# Fitting a nanobody to BH1408

The site on BH1408, a protein from Halalkalibacterium halodurans, posed a problem of mixed chemistry. Aromatic rings lay among polar and charged groups on helices, strands and loops, and a binder had to compensate for whatever water it displaced from them.

Target sequence: MIIREATVQDYEEVARLHTQVHEAHVKERGDIFRSNEPTLNPSFFQAAVQGEKSTVLVFVDEREKIGAYSVIHLVQTPLLPTMQQRKTVYISDLCVDETRRGGGIGRLIFEAIISYGKAHQVDAIELDVYDFNDRAKAFYHSLGMRCQKQTMELPL

Starting nanobody (VHH) sequence: QVQLVESGGGLVQAGASLRLSCAASGSVSDAKWERYGWYRQAPGKQRELVAAIDAGDDSTNYADSVKGRFTISRDRAKNMVYLQMNSLKPEDTAVYYCNFIYVEGVQTEDSWGQGTQVTVSS

The predicted pose of the binder on its target:
């Protein structure tokens, strides 16, 4: 069982996991999200794998099957007169296969992301999570993450 | 939405140079990561990445087949992306596409131009 960088050949297994997470969002906020085939954009995946400022990490079990993945980006805020420049790791995806028990795999990937961020001397690790996702929020809180900002909604 | 329009393609002899331009318009609010890229597709082949430039710090990445010959660059003021193609070879013949990818929260999106033909004759 190892964590490694993905290759472009990993697309289909990663896309399967992306679809699980995407369909969970469709179920909870079908007014925002809709199903699609594929749910993971292939050109985005290729860009993330091949980019110097991005990395795709995969957790591989003993049968060489991918059980989890994360897409991460090195991000530097633009120069603005009213804001400090920050360097961060942004997590756009972190998904553990629904058939795998949680708790251990997600933490292993997140620890690899922390190591990546430290190696690149970032100020923080950031991500977005929809409010309905109580399990993900609890998981990230357990890792020491805190809410930075909120998007507020008034349905009409 | 970002809209992309390519120009600068044509027919040239092997060894010649061409510069492709990509005009970008529109906007994306609150993007966390943005990248422009040039892709190409030859007849009967899959679309492949040629060069990419990170919109935040202009760092670049190239396919091995074009390293040292092609240069991607930006003009931020004019919202233009360029691909300078030097020492062109017949195998560079393809339709070239400008691409923009961004991340906003849990969403990833991309935009593609219509393509511009580059033909390199022997």
């Amino acid at each position: 069982m190892i964590i490694r960088e993905a290759t472009v050949q990993d697309y289909e297994e990663v896309a399967r996991l992306h679809t699980q997470v995407h369909e969970a969002h469709v179920k909870e906020r079908g007014d925002i999200f809709r199903s699609n085939e594929p749910t993971l954009n292939p050109s985005f995946f290729q860009a993330a794998v091949q980019g110097e400022k991005s990395t795709v990490l995969v957790f591989v079990d003993e049968r060489e099957k991918i059980g989890a993945y994360s897409v991460i980006h090195l991000v530097q805020t633009p120069l603005l007169p009213t804001m400090q420049q920050r360097k961060t790791v942004y997590i756009s995806d972190l998904c553990v296969d629904e058939t795998r028990r949680g708790g251990g795999i997600g933490r292993l990937i997140f620890e690899a992301i922390i190591s990546y961020g430290k190696a690149h001397q970032v100020d923080a690790i950031e991500l977005d999570v929809y409010d309905f996702n109580d399990r993900a929020k609890a998981f990230y809180h357990s890792l020491g993450m805190r809410c930075q900002k909120q998007t507020m909604e008034l349905p009409l | 939405q970002v809209q992309l329009v390519e120009s600068g393609g044509g027919l040239v002899q092997a060894g010649a140079s061409l510069r492709l331009s990509c005009a970008a318009s529109g906007s994306v609010s609150d993007a966390k990561w943005e990248r422009y890229g040039w892709y190409r597709q030859a007849p009967g082949k899959q679309r492949e990445l040629v060069a990419a430039i990170d919109a935040g710090d202009d760092s670049t990445n190239y396919a091995d087949s074009v390293k040292g010959r092609f240069t991607i660059s930006r003009d931020r003021a004019k919202n233009m992306v360029y691909l300078q193609m030097n020492s062109l070879k017949p195998e560079d013949t393809a339709v070239y596409y400008c691409n923009f990818i961004y991340v906003e929260g849990v969403q990833t999106e991309d935009s593609w131009g219509q393509g511009t033909q580059v033909t390199v004759s022997s």

All structures were computed, and each effect on binding came from a calculated interface score rather than an experiment. Numbering is sequential along each chain and follows no antibody scheme. Residues belong to the binder unless assigned to the target. Each mutant was compared with the parent sequence, meaning the best design up to that point.

## 1. V106->M + E109->G

Both replacements lay in CDR3. The starting design had no reliable pose, so the contacts of V106 and E109 were unknown. The mutant was superior by the score and became the parent sequence. M106 rested against target H25, while G109 made no lasting contact. Methionine packing or a freer loop may have helped, but the two effects were not separated.

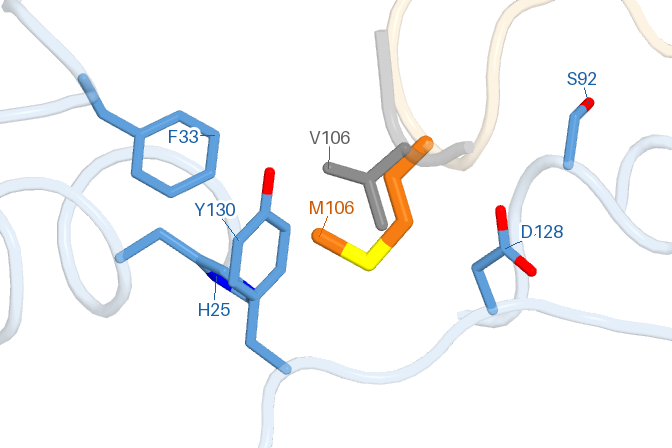
V106->M, with the old side chain in gray, the new in orange, and target H25, F33, S92, D128 and Y130 in blue. Here and below, any dashes link polar atoms that lie close in one sampled model; the text follows the consensus of the predictions, so the two can differ.

## 2. D110->S

D110 in CDR3 had hydrogen-bonded to target N41. Serine proved inferior by the score and was dropped. The complex could no longer be placed with confidence, perhaps because serine was too short to engage this patch.

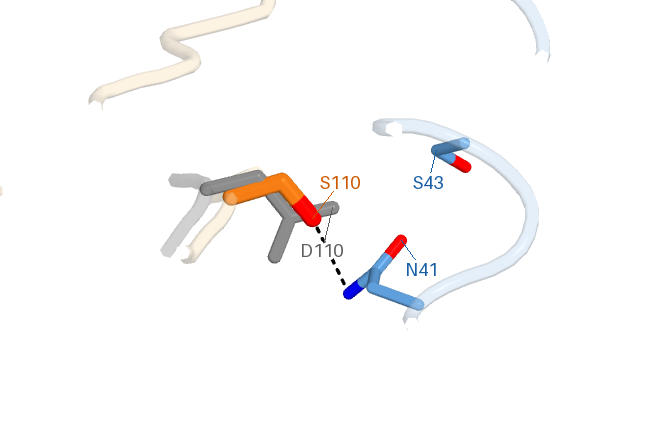
D110->S beside target N41 and S43.

## 3. D54->Y + T108->S

D54 in CDR2 had lain against target K53, and T108 in CDR3 against target F44. The score rated this pair superior, and both were kept. Each new residue retained its predecessor's partner. M106 shifted from target H25 to target V21, D57 met target Q76, and D110 added a hydrogen bond to target S43. A tyrosine ring may cover the lysine's hydrocarbon stem better, although neither replacement was tested alone.

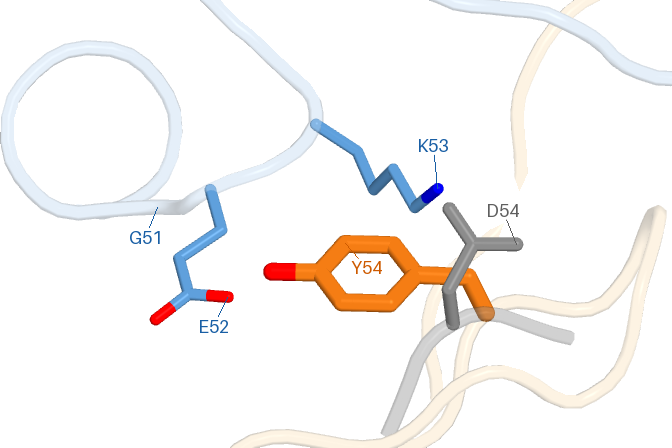
D54->Y with target G51, E52 and K53.

## 4. I101->D

I101 in CDR3 had packed against target F44. Aspartate was far inferior by the score, so isoleucine stayed. D101 only grazed target A47, and G105, M106 and Q107 lost contacts with target Y90, V21 and F33, respectively. Putting a charge beside a phenyl ring probably unsettled much of the loop.

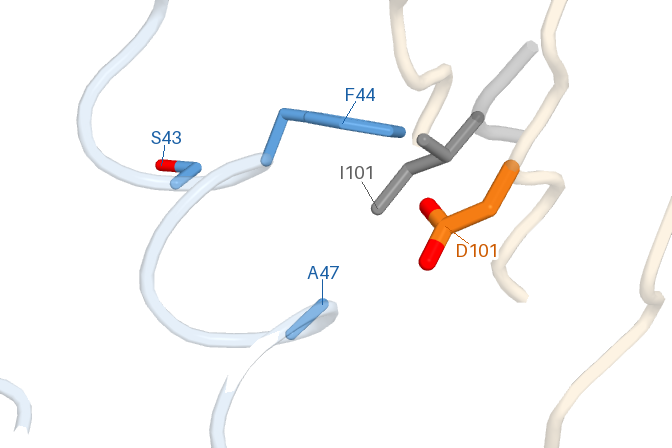
I101->D near target S43, F44 and A47.

## 5. E104->L

E104 in CDR3 had only brushed target Y90. The score was essentially unchanged, and the parent sequence stood. L104 found no steady partner, suggesting that this side chain contributed little to the interface.

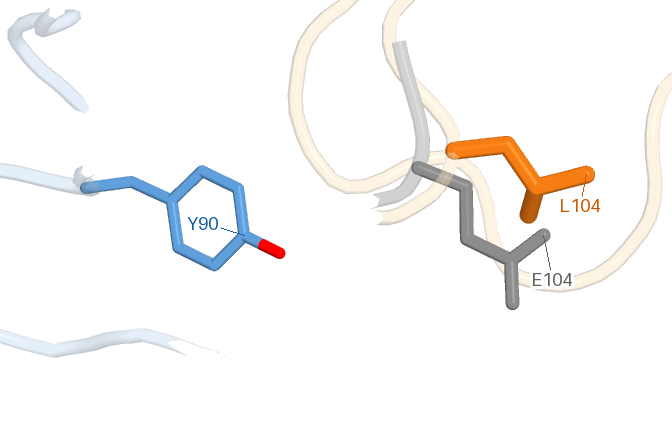
E104->L next to target Y90.

## 6. K32->N + I101->T

K32 in CDR1 had leaned on target Y90, near the like charge of target K149, while I101 covered target F44. This mutant was far inferior by the score and was discarded. It gave no dependable pose. Lost packing may have outweighed any relief of repulsion, but the damage could not be assigned to either replacement.

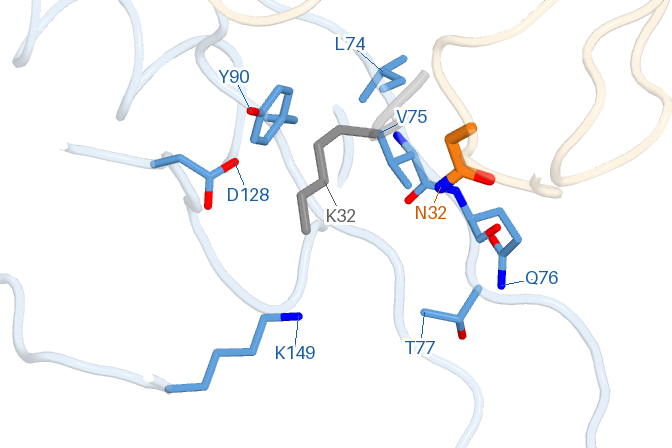
K32->N laid onto the parent's pose, with target residues including Y90, D128 and K149.

## 7. D110->L

D110 had by now formed hydrogen bonds to target N41 and S43. Leucine scored about level with the parent sequence and was not adopted. It packed against target S43, and W33 gained a hydrogen bond to the backbone of target L74. Given the serine result, sufficient reach seemed to matter more here than charge.

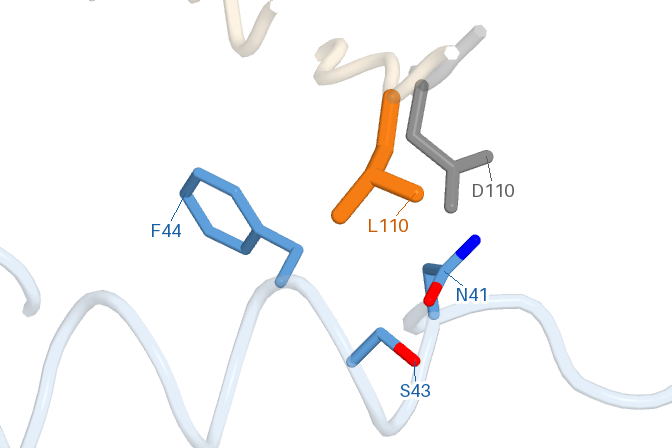
D110->L beside target N41, S43 and F44.

## 8. G105->M

G105 in CDR3 had made a hydrogen bond from its backbone to target Y90. Methionine came out superior by the score and was carried forward. It preserved that bond and added packing against target D128 and Y130. K32 also formed a salt bridge with target D128, and W33 bonded to the backbone of target L74. The long, flexible side chain probably filled space that glycine had left empty.

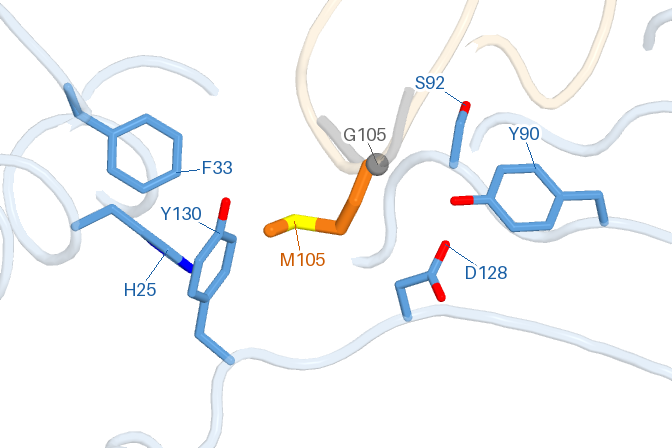
G105->M among target H25, F33, Y90, S92, D128 and Y130.

## 9. R35->W + E104->K

R35 in CDR1 had skimmed target A47, and E104 had made light contact with target Y90 and S92. Superior by the score, this mutant became the parent sequence. W35 settled onto target A47, whereas K104 merely brushed target Y90, and I101 reached target S43. W33 traded target K53 and L74 for packing on target F44 and a hydrogen bond to target S54, while D57 left target Q76. The indole's broad face was a plausible cause, but the charge reversal may also have contributed.

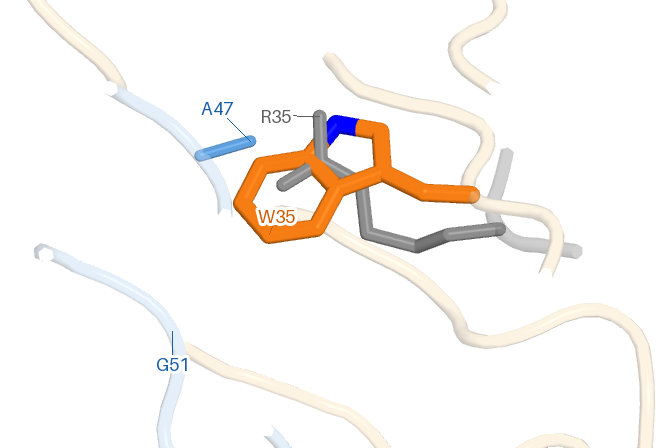
R35->W with target A47 and G51.

## 10. M106->L

M106 had nestled among target H18, V21, D93 and C95, its backbone bonding to target H18 and the backbone of target S92. Leucine was inferior by the score and was set aside. It kept the hydrogen bonds but exchanged target D93 and C95 for target H25, and V103 lost target S92. The branched side chain apparently could not follow methionine's path into this pocket.

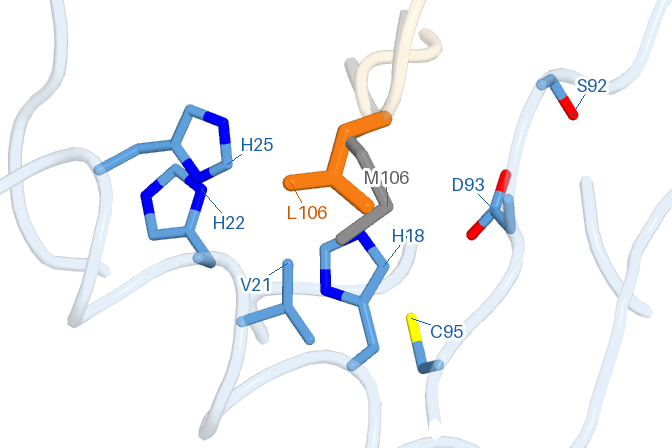
M106->L among target H18, V21, H22, H25, S92, D93 and C95.

## 11. W35->H

W35 had covered target A47. By the score, histidine was inferior by a wide margin, and tryptophan remained. H35 scarcely reached the alanine, and W33 lost its hydrogen bond to target S54. A smaller, more polar ring was probably a poor match for the methyl group and gave W33 less support.

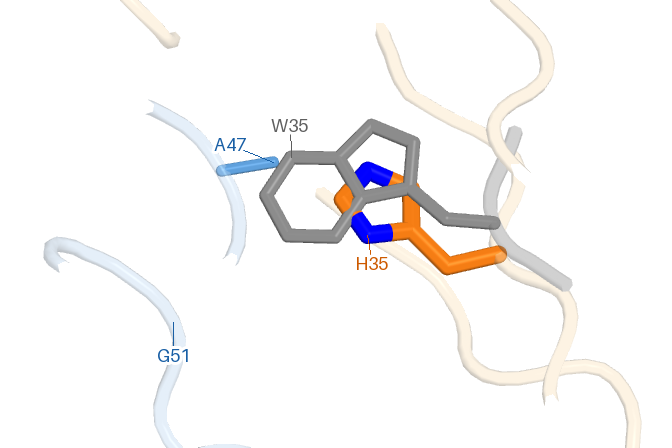
W35->H near target A47 and G51.

## 12. V103->A

V103 in CDR3 had touched target F44, H73 and S92. The alanine mutant was superior by the score and took over as the parent sequence. A103 retained only target F44, so the contacts did not explain the gain. Valine may have crowded the space.

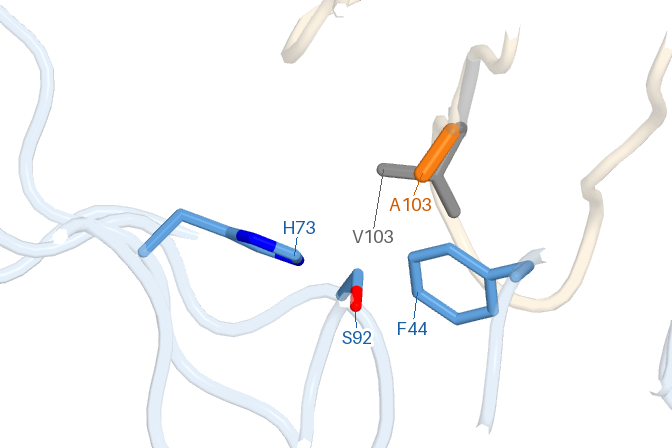
V103->A with target F44, H73 and S92.

## 13. K32->Y + S59->P

K32 had still rested on target Y90 near target K149, and S59 in CDR2 had grazed target K53. The pair was far inferior by the score, and neither was kept. Y32 packed on target H73, Y90 and S92, hydrogen-bonding to the histidine and serine, while P59 had no stable contact. However, W33, D57 and M105 lost their polar links to target S54, K53 and Y90, respectively. Either the bulky ring or proline's backbone constraint could have disrupted them.

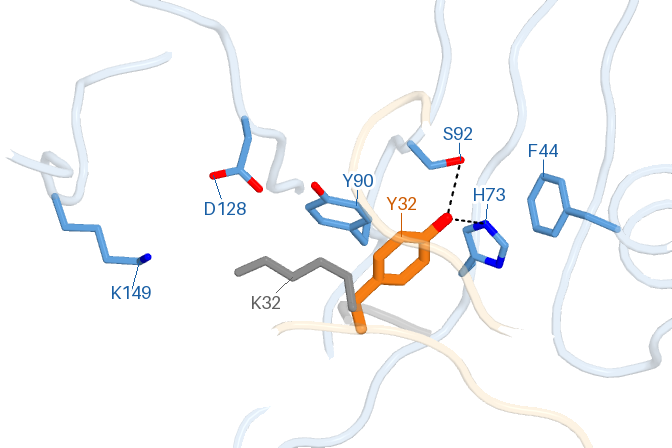
K32->Y among target F44, H73, Y90, S92, D128 and K149.

## 14. D57->V

D57 in CDR2 had formed a salt bridge with target K53. The score judged valine inferior, leaving the parent sequence unchanged. V57 packed against target Q76 instead, which apparently did not repay the loss of the charge pair.

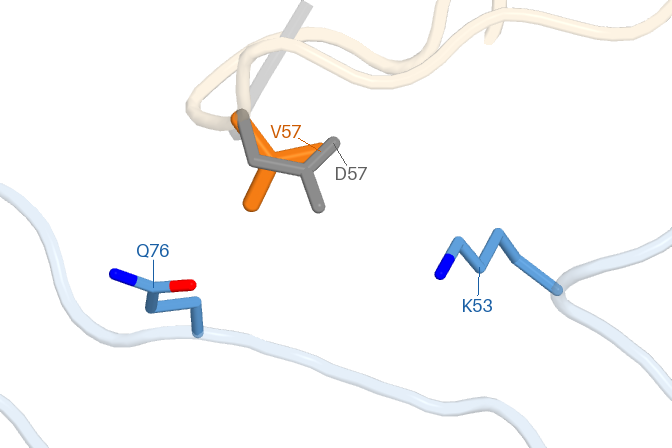
D57->V beside target K53 and Q76.

## 15. W35->F + G56->S

W35 had sat on target A47, and G56 in CDR2 had just reached target Q76. This combination was inferior by the score and went no further. F35 still packed on the alanine, and S56 lightly touched target L74, V75 and Q76. A smaller ring or the loss of glycine's flexibility might have been responsible; the contacts did not settle it.

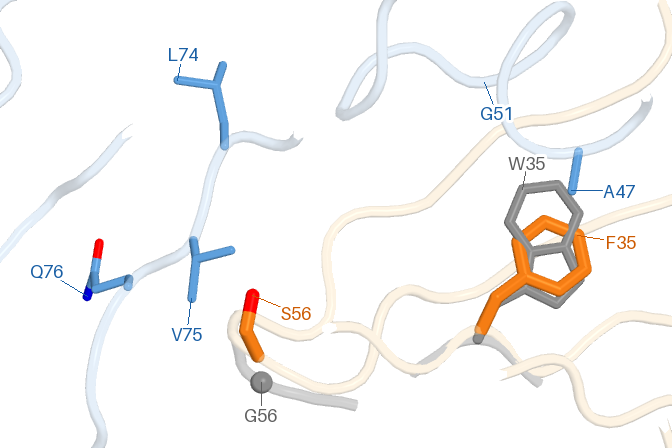
W35->F + G56->S with target A47, G51, L74, V75 and Q76.

## 16. W33->P

W33 in CDR1 had packed against target F44 and H73 and hydrogen-bonded to target S54 and H73. Proline, far inferior by the score, was rejected. No trustworthy pose remained, probably because proline removed the indole's interactions and constrained the loop as well.

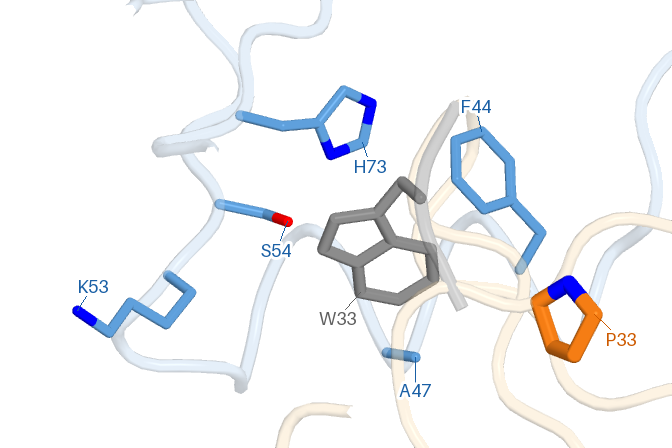
W33->P laid onto the parent's pose, with target F44, A47, K53, S54 and H73.

## 17. D57->N

D57 had remained paired with target K53. Asparagine was far inferior by the score and was not retained. Its pose was uncertain. Since the amide resembles aspartate in shape, both replacements here pointed to a need for negative charge. Valine may have suffered less because it found other packing.

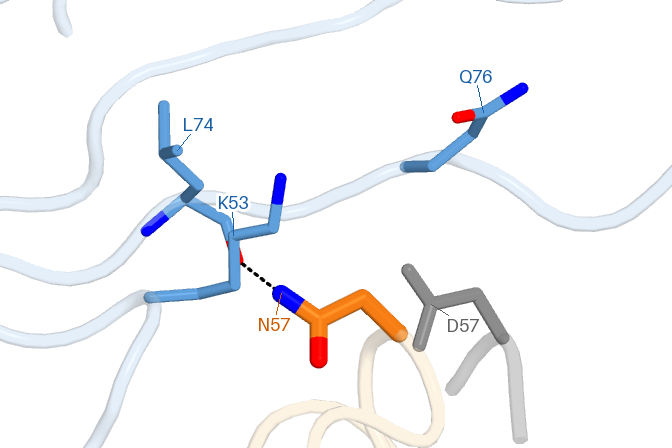
D57->N near target K53, L74 and Q76.

## The final design and what the predictions favored

Mutant 12 was the overall best, far superior to the start by the score and with a confidently predicted interface. It carried R35->W + D54->Y + V103->A + E104->K + G105->M + V106->M + T108->S + E109->G.

Final sequence: QVQLVESGGGLVQAGASLRLSCAASGSVSDAKWEWYGWYRQAPGKQRELVAAIYAGDDSTNYADSVKGRFTISRDRAKNMVYLQMNSLKPEDTAVYYCNFIYAKMMQSGDSWGQGTQVTVSS

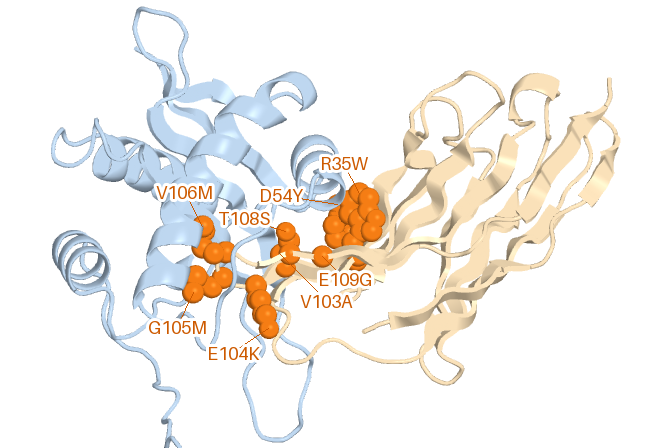
The final complex, with the target in pale blue, the binder in pale orange, and side chains that differ from the start as orange spheres.

The predictions favored a largely nonpolar cover for target F44, built from tryptophan at 33, hydrophobic I101 and a small residue at 103, with S108 alongside. Target A47 was best served by a large indole at 35. In CDR3, long, unbranched methionines suited position 105, against target D128 and Y130, and position 106, among target H18, V21, D93 and C95. Both also made backbone hydrogen bonds, and the untested Q107 engaged target H22 and F33.

Target K53 called for a negative charge at 57, accompanied by Y54, which packed on the lysine and bonded to the backbone of target E52 and K53. Position 104 appeared tolerant, and 110 accepted aspartate or leucine but not serine. The predictions argued against charge at 101, neutral residues at 57, histidine at 35, leucine at 106 and proline at 33, and, less certainly, against replacing K32, which was changed only in pairs.